User: What is the target, and where does the binder sit?

Expert: The target is RelE, the toxin of a bacterial toxin-antitoxin module. The site spans two helices, a neighbouring strand and the N-terminal loop, mixing nonpolar patches with charged side chains. All structures and binding changes here are computed, not measured.

User: The target sequence is: MAYYNVIWRTSAERELRRLPREAITNMVALAAALANDPFPRGVTKLAGTEHTWRLRSGDYRLIYSVAGEALVVEIVRVGHRKEVYR

The 94-residue starting binder is: SEENTIRVFKNRFRLLARIFADEPDDEVKSVVKLVAKTLSEIRSSRVLEELSDYVTKVFPGRIIKKILKEIEKLGSPEAYKTFKKHYLKNPKNQ

The predicted pose of the binder on its target:
Amino acid sequence: MAYYNVIWRTSAERELRRLPREAITNMVALAAALANDPFPRGVTKLAGTEHTWRLRSGDYRLIYSVAGEALVVEIVRVGHRKEVYR
Amino acid sequence: SEENTIRVFKNRFRLLARIFADEPDDEVKSVVKLVAKTLSEIRSSRVLEELSDYVTKVFPGRIIKKILKEIEKLGSPEAYKTFKKHYLKNPKNQ
């Protein structure tokens, strides 16, 4: 059974800090679950990318990349759906 | 493994502690509930010991006190006993 190391890009952590407090805890919990399964139900691949994925929770989105051979999930972006795709 | 589980949870708790350290008491309810629930669901006494020790070291005392109360409310005797031990052991929580 694979167990991924979930890391946060510094800029994604800054984005996280700006969210409402309940959204912060929800997004951290969502990201942590990727350690066991980086491709849960509801995941979609971001259009125009090879290795970038999206999960959603309410109005918020988590954007991450997966390095399967290194067993790393890197959180690239987090934010409101209106902000995260720019 | 238990080592990987401990590492993953420690990383999660470190991030939350860093974000919520300076937040006022009316803004910490979600992190208190999440941490308390997480600790209350741990079945391995070794994992529970390690994570209880870690949480009581990385969060401010006022948040740790709230976490202890929330664990008690959830009715998890082993998590409460273990967490309270580490809470009382750390002088910053007096």

Binder E70, in helix 4, has no steady target contact. How does E70Q alter recognition?

Expert: Predicted recognition is unchanged. The mutant's pose is uncertain, but this charge probably lies too far away to matter. The starting binder remains the working design.

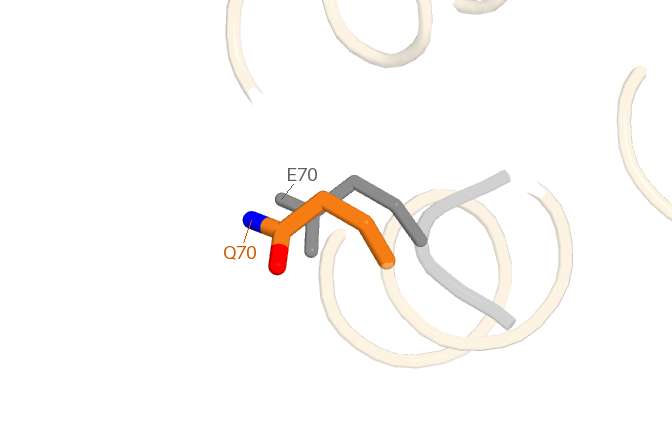
E70Q, with no target residue near enough to draw; close-ups show old side chains in gray, new ones in orange and target residues in blue. Throughout, dashed lines are the polar contacts of just the one model drawn; some don't hold up in repeat predictions, and the text doesn't count them.

User: Neighbouring K69 also lacks a steady contact. Would K69E be worth keeping?

Expert: Not especially; predicted binding barely changes. The pose is again uncertain, though the result suggests that charge matters little here.

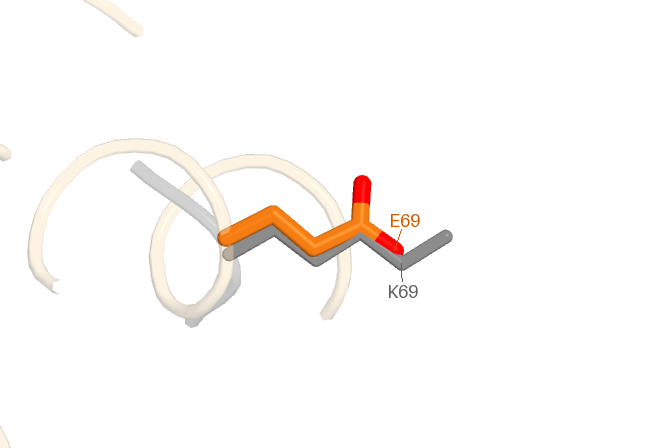
K69E, with no target residue within drawing range.

User: Binder L88, in helix 5, has no regular partner on the target. Does L88E bind more strongly or more weakly?

Expert: Neither; the predictions are about equal. Glutamate finds no partner either, so the position appears to lie outside the interface.

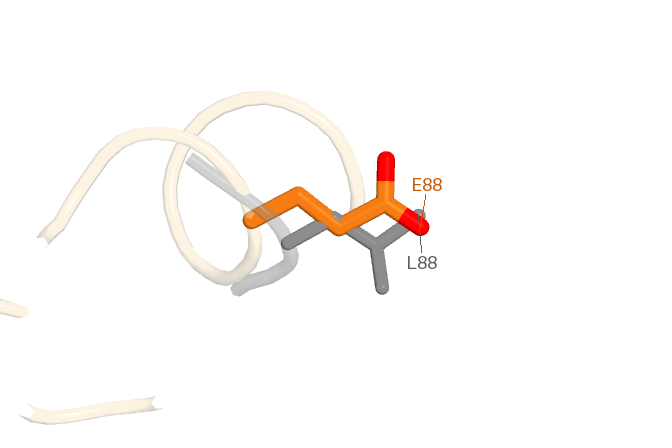
L88E, with no target residue nearby.

User: I19, in binder helix 1, rests against target L16, R17 and I24. How would I19E change engagement?

Expert: It weakens predicted engagement. No reliable pose emerges, but putting a charge against nonpolar L16 and I24 probably costs more than nearby R17 can repay.

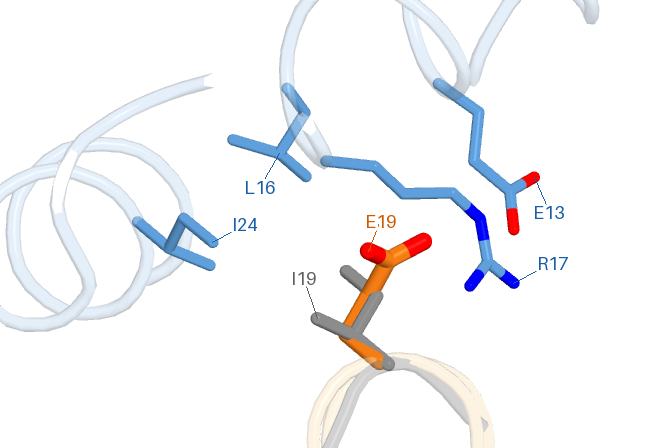
I19E, overlaid on the working design's pose, beside target E13, L16, R17 and I24.

User: Binder V8, also in helix 1, touches target Y3 and A35. How does V8M alter recognition?

Expert: Modelled recognition stays about the same. Methionine keeps A35 but loses Y3, and binder R7 loses its hydrogen bond to target N5. The contacts don't explain why these losses cost so little.

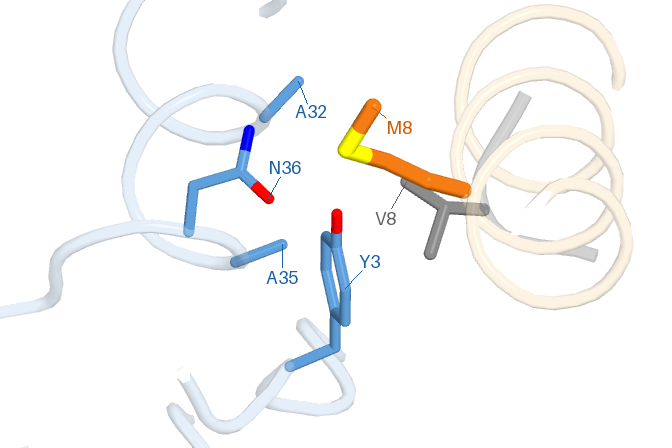
V8M beside target Y3, A32, A35 and N36.

User: Returning to I19 and its contacts with target L16, R17 and I24, is I19L worth adopting?

Expert: Not especially; computed binding hardly moves. The pose is uncertain, but leucine matches isoleucine in size and nonpolar character, so it plausibly covers the same patch.

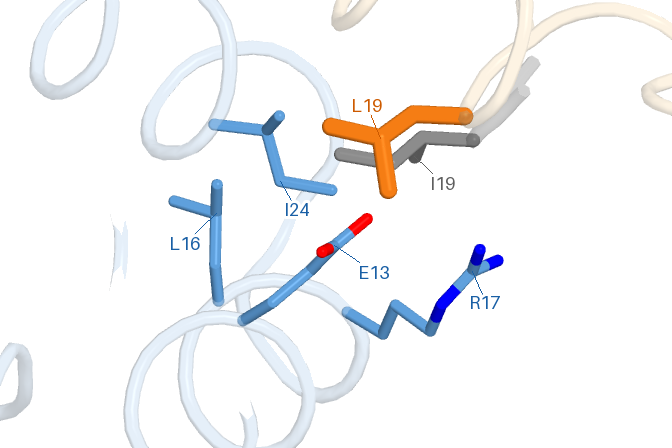
I19L beside target E13, L16, R17 and I24.

User: Binder V8 meets target Y3 and A35, while F20 lies against target R21, I24 and T25. Is the V8E and F20V mutant stronger or weaker?

Expert: Weaker, by prediction, and without a dependable pose. One mutation puts charge on a nonpolar patch and the other shrinks a broad contact. Either could be responsible.

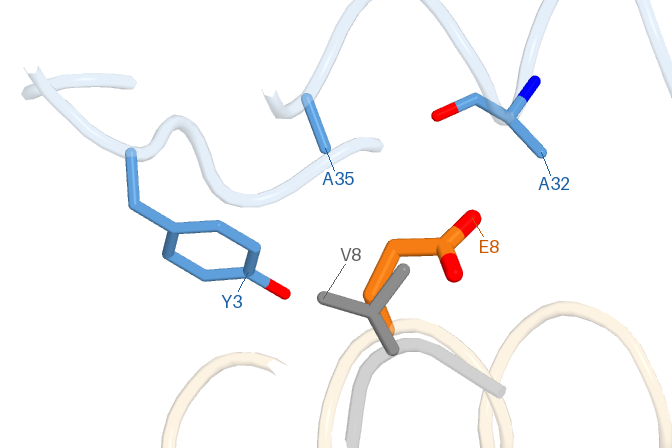
V8E, from the double mutant, beside target Y3, A32 and A35.

User: How would F20P alone, replacing that ring against target R21, I24 and T25, change engagement?

Expert: Engagement is expected to weaken. The pose is unresolved, but proline removes the aromatic surface and lacks the backbone NH for helical hydrogen bonding, so it may also distort the end of helix 1.

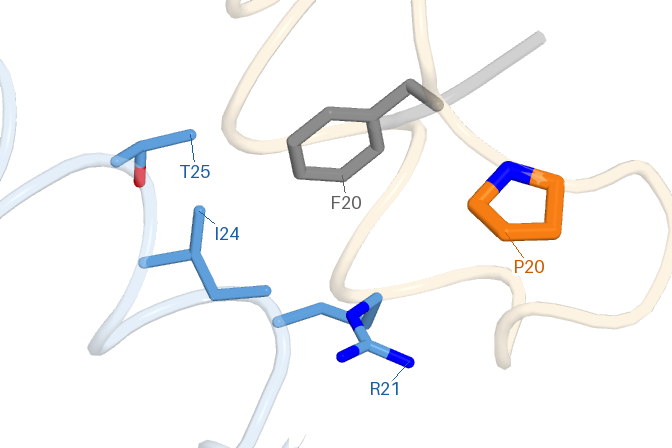
F20P, overlaid on the working design's pose, beside target R21, I24 and T25.

User: Binder R7 hydrogen-bonds to target N5. What does R7T do to recognition?

Expert: Predicted recognition is essentially unchanged. The shorter threonine makes no lasting contact, so that bond seems dispensable, perhaps because water can substitute for it.

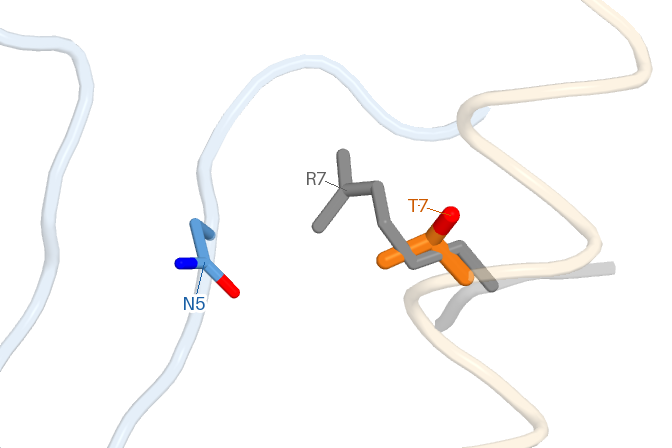
R7T beside target N5.

User: Binder I19 covers target L16, R17 and I24, and E27, in the loop after helix 1, leans on target R21. Are I19V and E27V worth keeping together?

Expert: No, predicted binding declines, and the pose is uncertain. Valine may underfill the patch at 19, and it removes a negative charge near target R21 at 27. This mutant cannot separate the two effects.

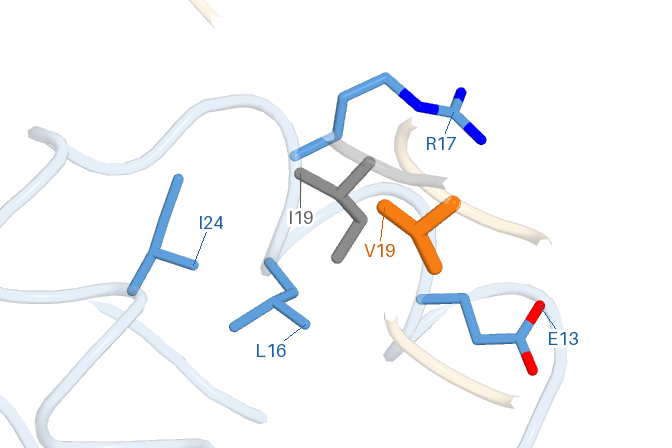
I19V, from the double mutant, beside target E13, L16, R17 and I24.

User: Binder R12, in helix 1, touches target A32. Is R12K stronger or weaker?

Expert: Much stronger in the predictions, and it becomes the working design. Lysine touches both V28 and A32, while binder L15 gains target V28 and binder L16 gains target T25. The charge is the same, so the slimmer side chain probably lets the helix settle more snugly.

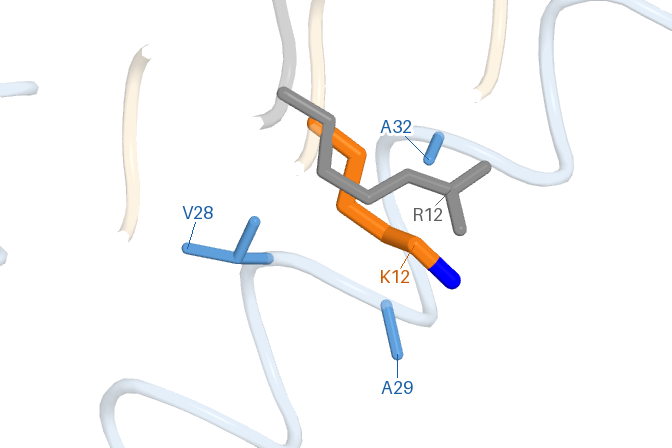
R12K beside target V28, A29 and A32.

User: Binder S1 grazes target Y3, and L15 sits against target W8, E13 and V28. How would S1N with L15M change engagement?

Expert: Modelled engagement weakens. Both positions keep their partners, but binder I19 loses target R17. Flexible methionine may seat the helix less well than leucine, although neither mutation is tested alone.

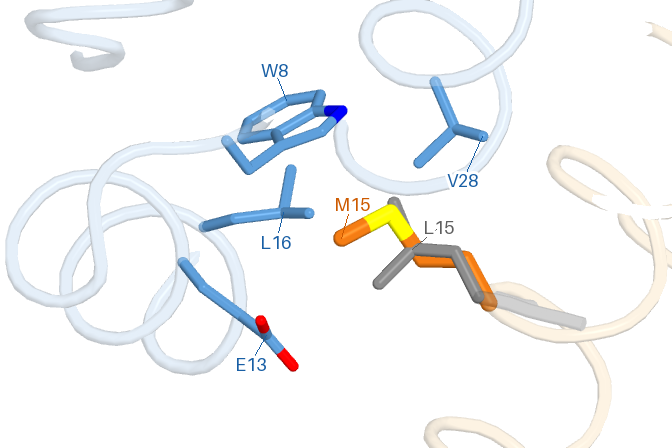
L15M, from the double mutant, beside target W8, E13, L16 and V28.

User: Binder loop residues E23 and E27 both touch target R21, and E23 forms a salt bridge with it. How do E23F and E27D together alter recognition?

Expert: Predicted recognition improves, and both join K12 in the working design. F23 lies against R21 and I24, D27 takes over the salt bridge, and binder D22 gains another with target R17. The loop seems to add nonpolar contact while still pairing with R21, though this mutant alone cannot divide the credit.

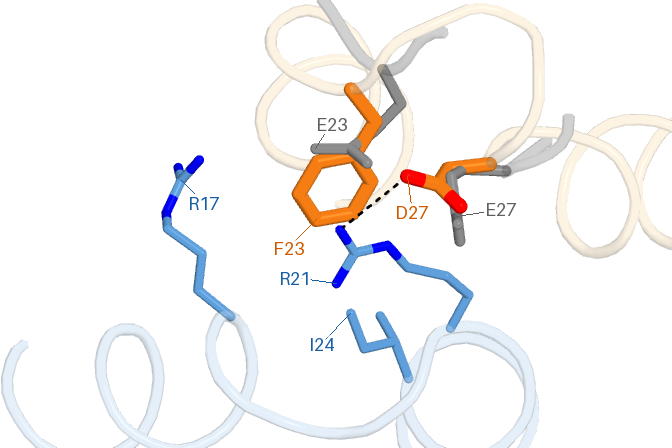
E23F and E27D beside target R17, R21 and I24.

User: Binder S1 only brushes target Y3, while D22 has that bridge to target R17. Would S1W with D22Q be worth keeping?

Expert: Not especially; computed binding barely changes. W1 finds no stable contact, Q22 only skims R17, and binder L34, in helix 2, loses a contact it has with target T25 in the working design. The bridge may contribute little, unless the mutations offset each other.

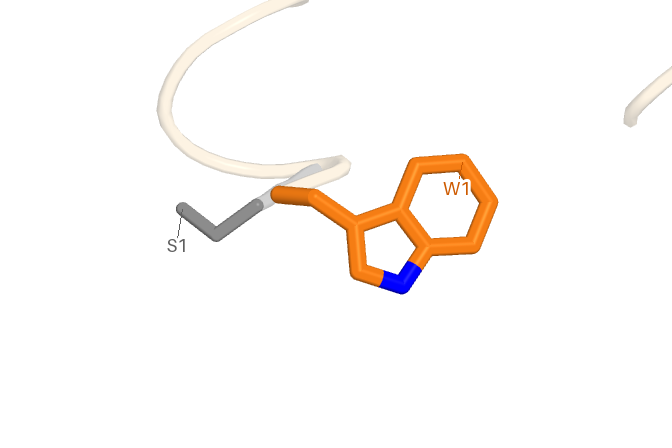
S1W, from the double mutant, with no target residue close enough to draw.

User: Binder F23 rests on target R21 and I24. Is F23E, which leaves D27 in place, stronger or weaker?

Expert: Far weaker, as predicted. Glutamate forms a salt bridge with R21 but loses I24, and binder D22 loses its bridge to target R17. This isolates the value of phenylalanine, whose ring probably covers I24 and the arginine's hydrocarbon stem as glutamate cannot.

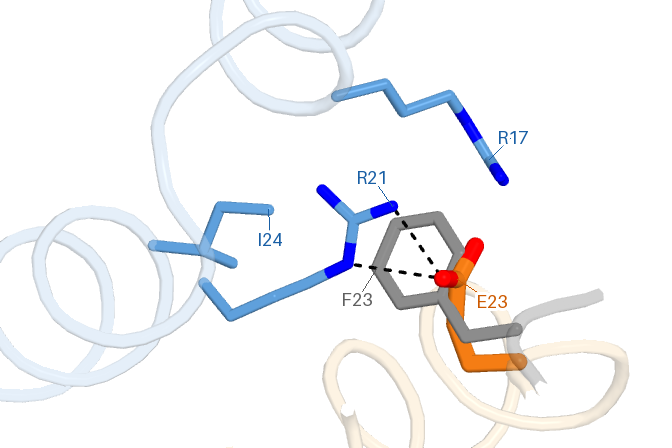
F23E beside target R17, R21 and I24.

User: Binder K12 contacts target V28 and A32. How would K12Y change engagement?

Expert: It weakens predicted engagement. Tyrosine additionally reaches A29, but binder L16 loses target T25. Like arginine, tyrosine has a broad, flat end that may prop the helix away from the target.

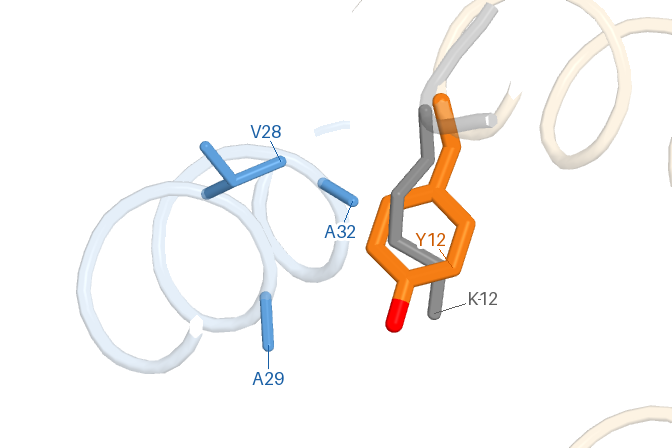
K12Y beside target V28, A29 and A32.

User: Binder D27 touches target R21 and forms a salt bridge with it. How does D27E alter recognition?

Expert: Predicted recognition improves, so E27 returns to the working design. The contacts are the same and don't explain the gain, though the extra methylene may let the salt bridge form with less strain.

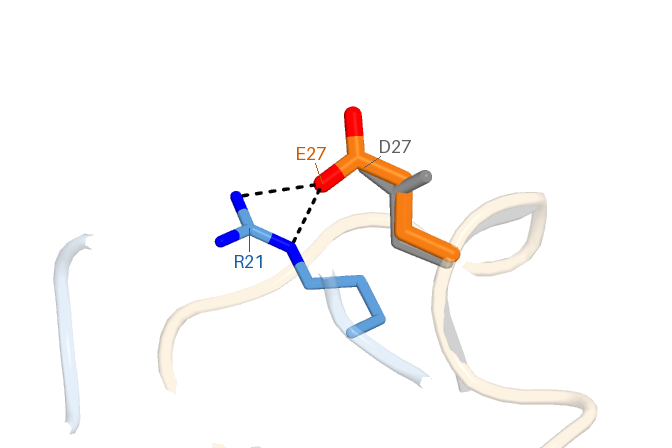
D27E beside target R21.

User: Which design is best overall?

Expert: The one carrying R12K and E23F, with position 27 back at its original glutamate. Its modelled interface is confident, and it is predicted to bind far better than the starting binder.

Its sequence is: SEENTIRVFKNKFRLLARIFADFPDDEVKSVVKLVAKTLSEIRSSRVLEELSDYVTKVFPGRIIKKILKEIEKLGSPEAYKTFKKHYLKNPKNQ

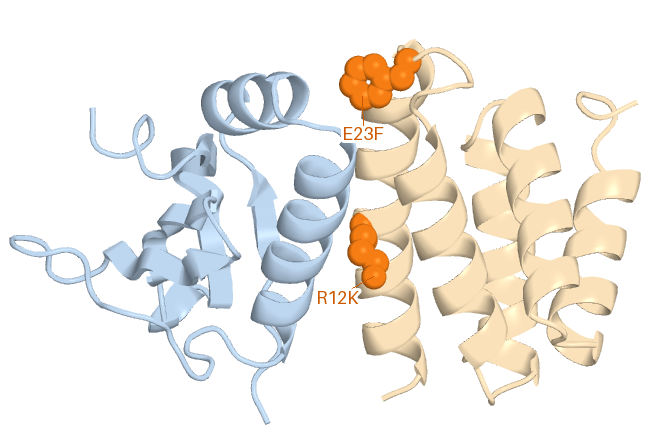
The final complex, with the target in pale blue, the binder in pale orange and side chains differing from the start as orange spheres.

User: What does this target want from a binder?

Expert: The predictions favor a closely seated helix with a largely nonpolar face. Binder L15, L16, I19 and F20 cover the surface around target W8, L16, I24, T25 and V28, with V8 reaching target Y3 and A35. Position 19 accepts isoleucine or leucine, and position 12 prefers slender lysine against target V28 and A32.

In the following loop, the predictions favor phenylalanine at 23 against target R21 and I24, and glutamate over aspartate at 27 to pair with R21. Binder S30, V31 and L34 also rest on target T25, and R18 pairs with target E13, but these go untested. Changes at binder 7, 69, 70 and 88 make little predicted difference.

The substitutions to avoid, by these predictions, are glutamate at 19 or 23, proline at 20, and arginine or tyrosine at 12.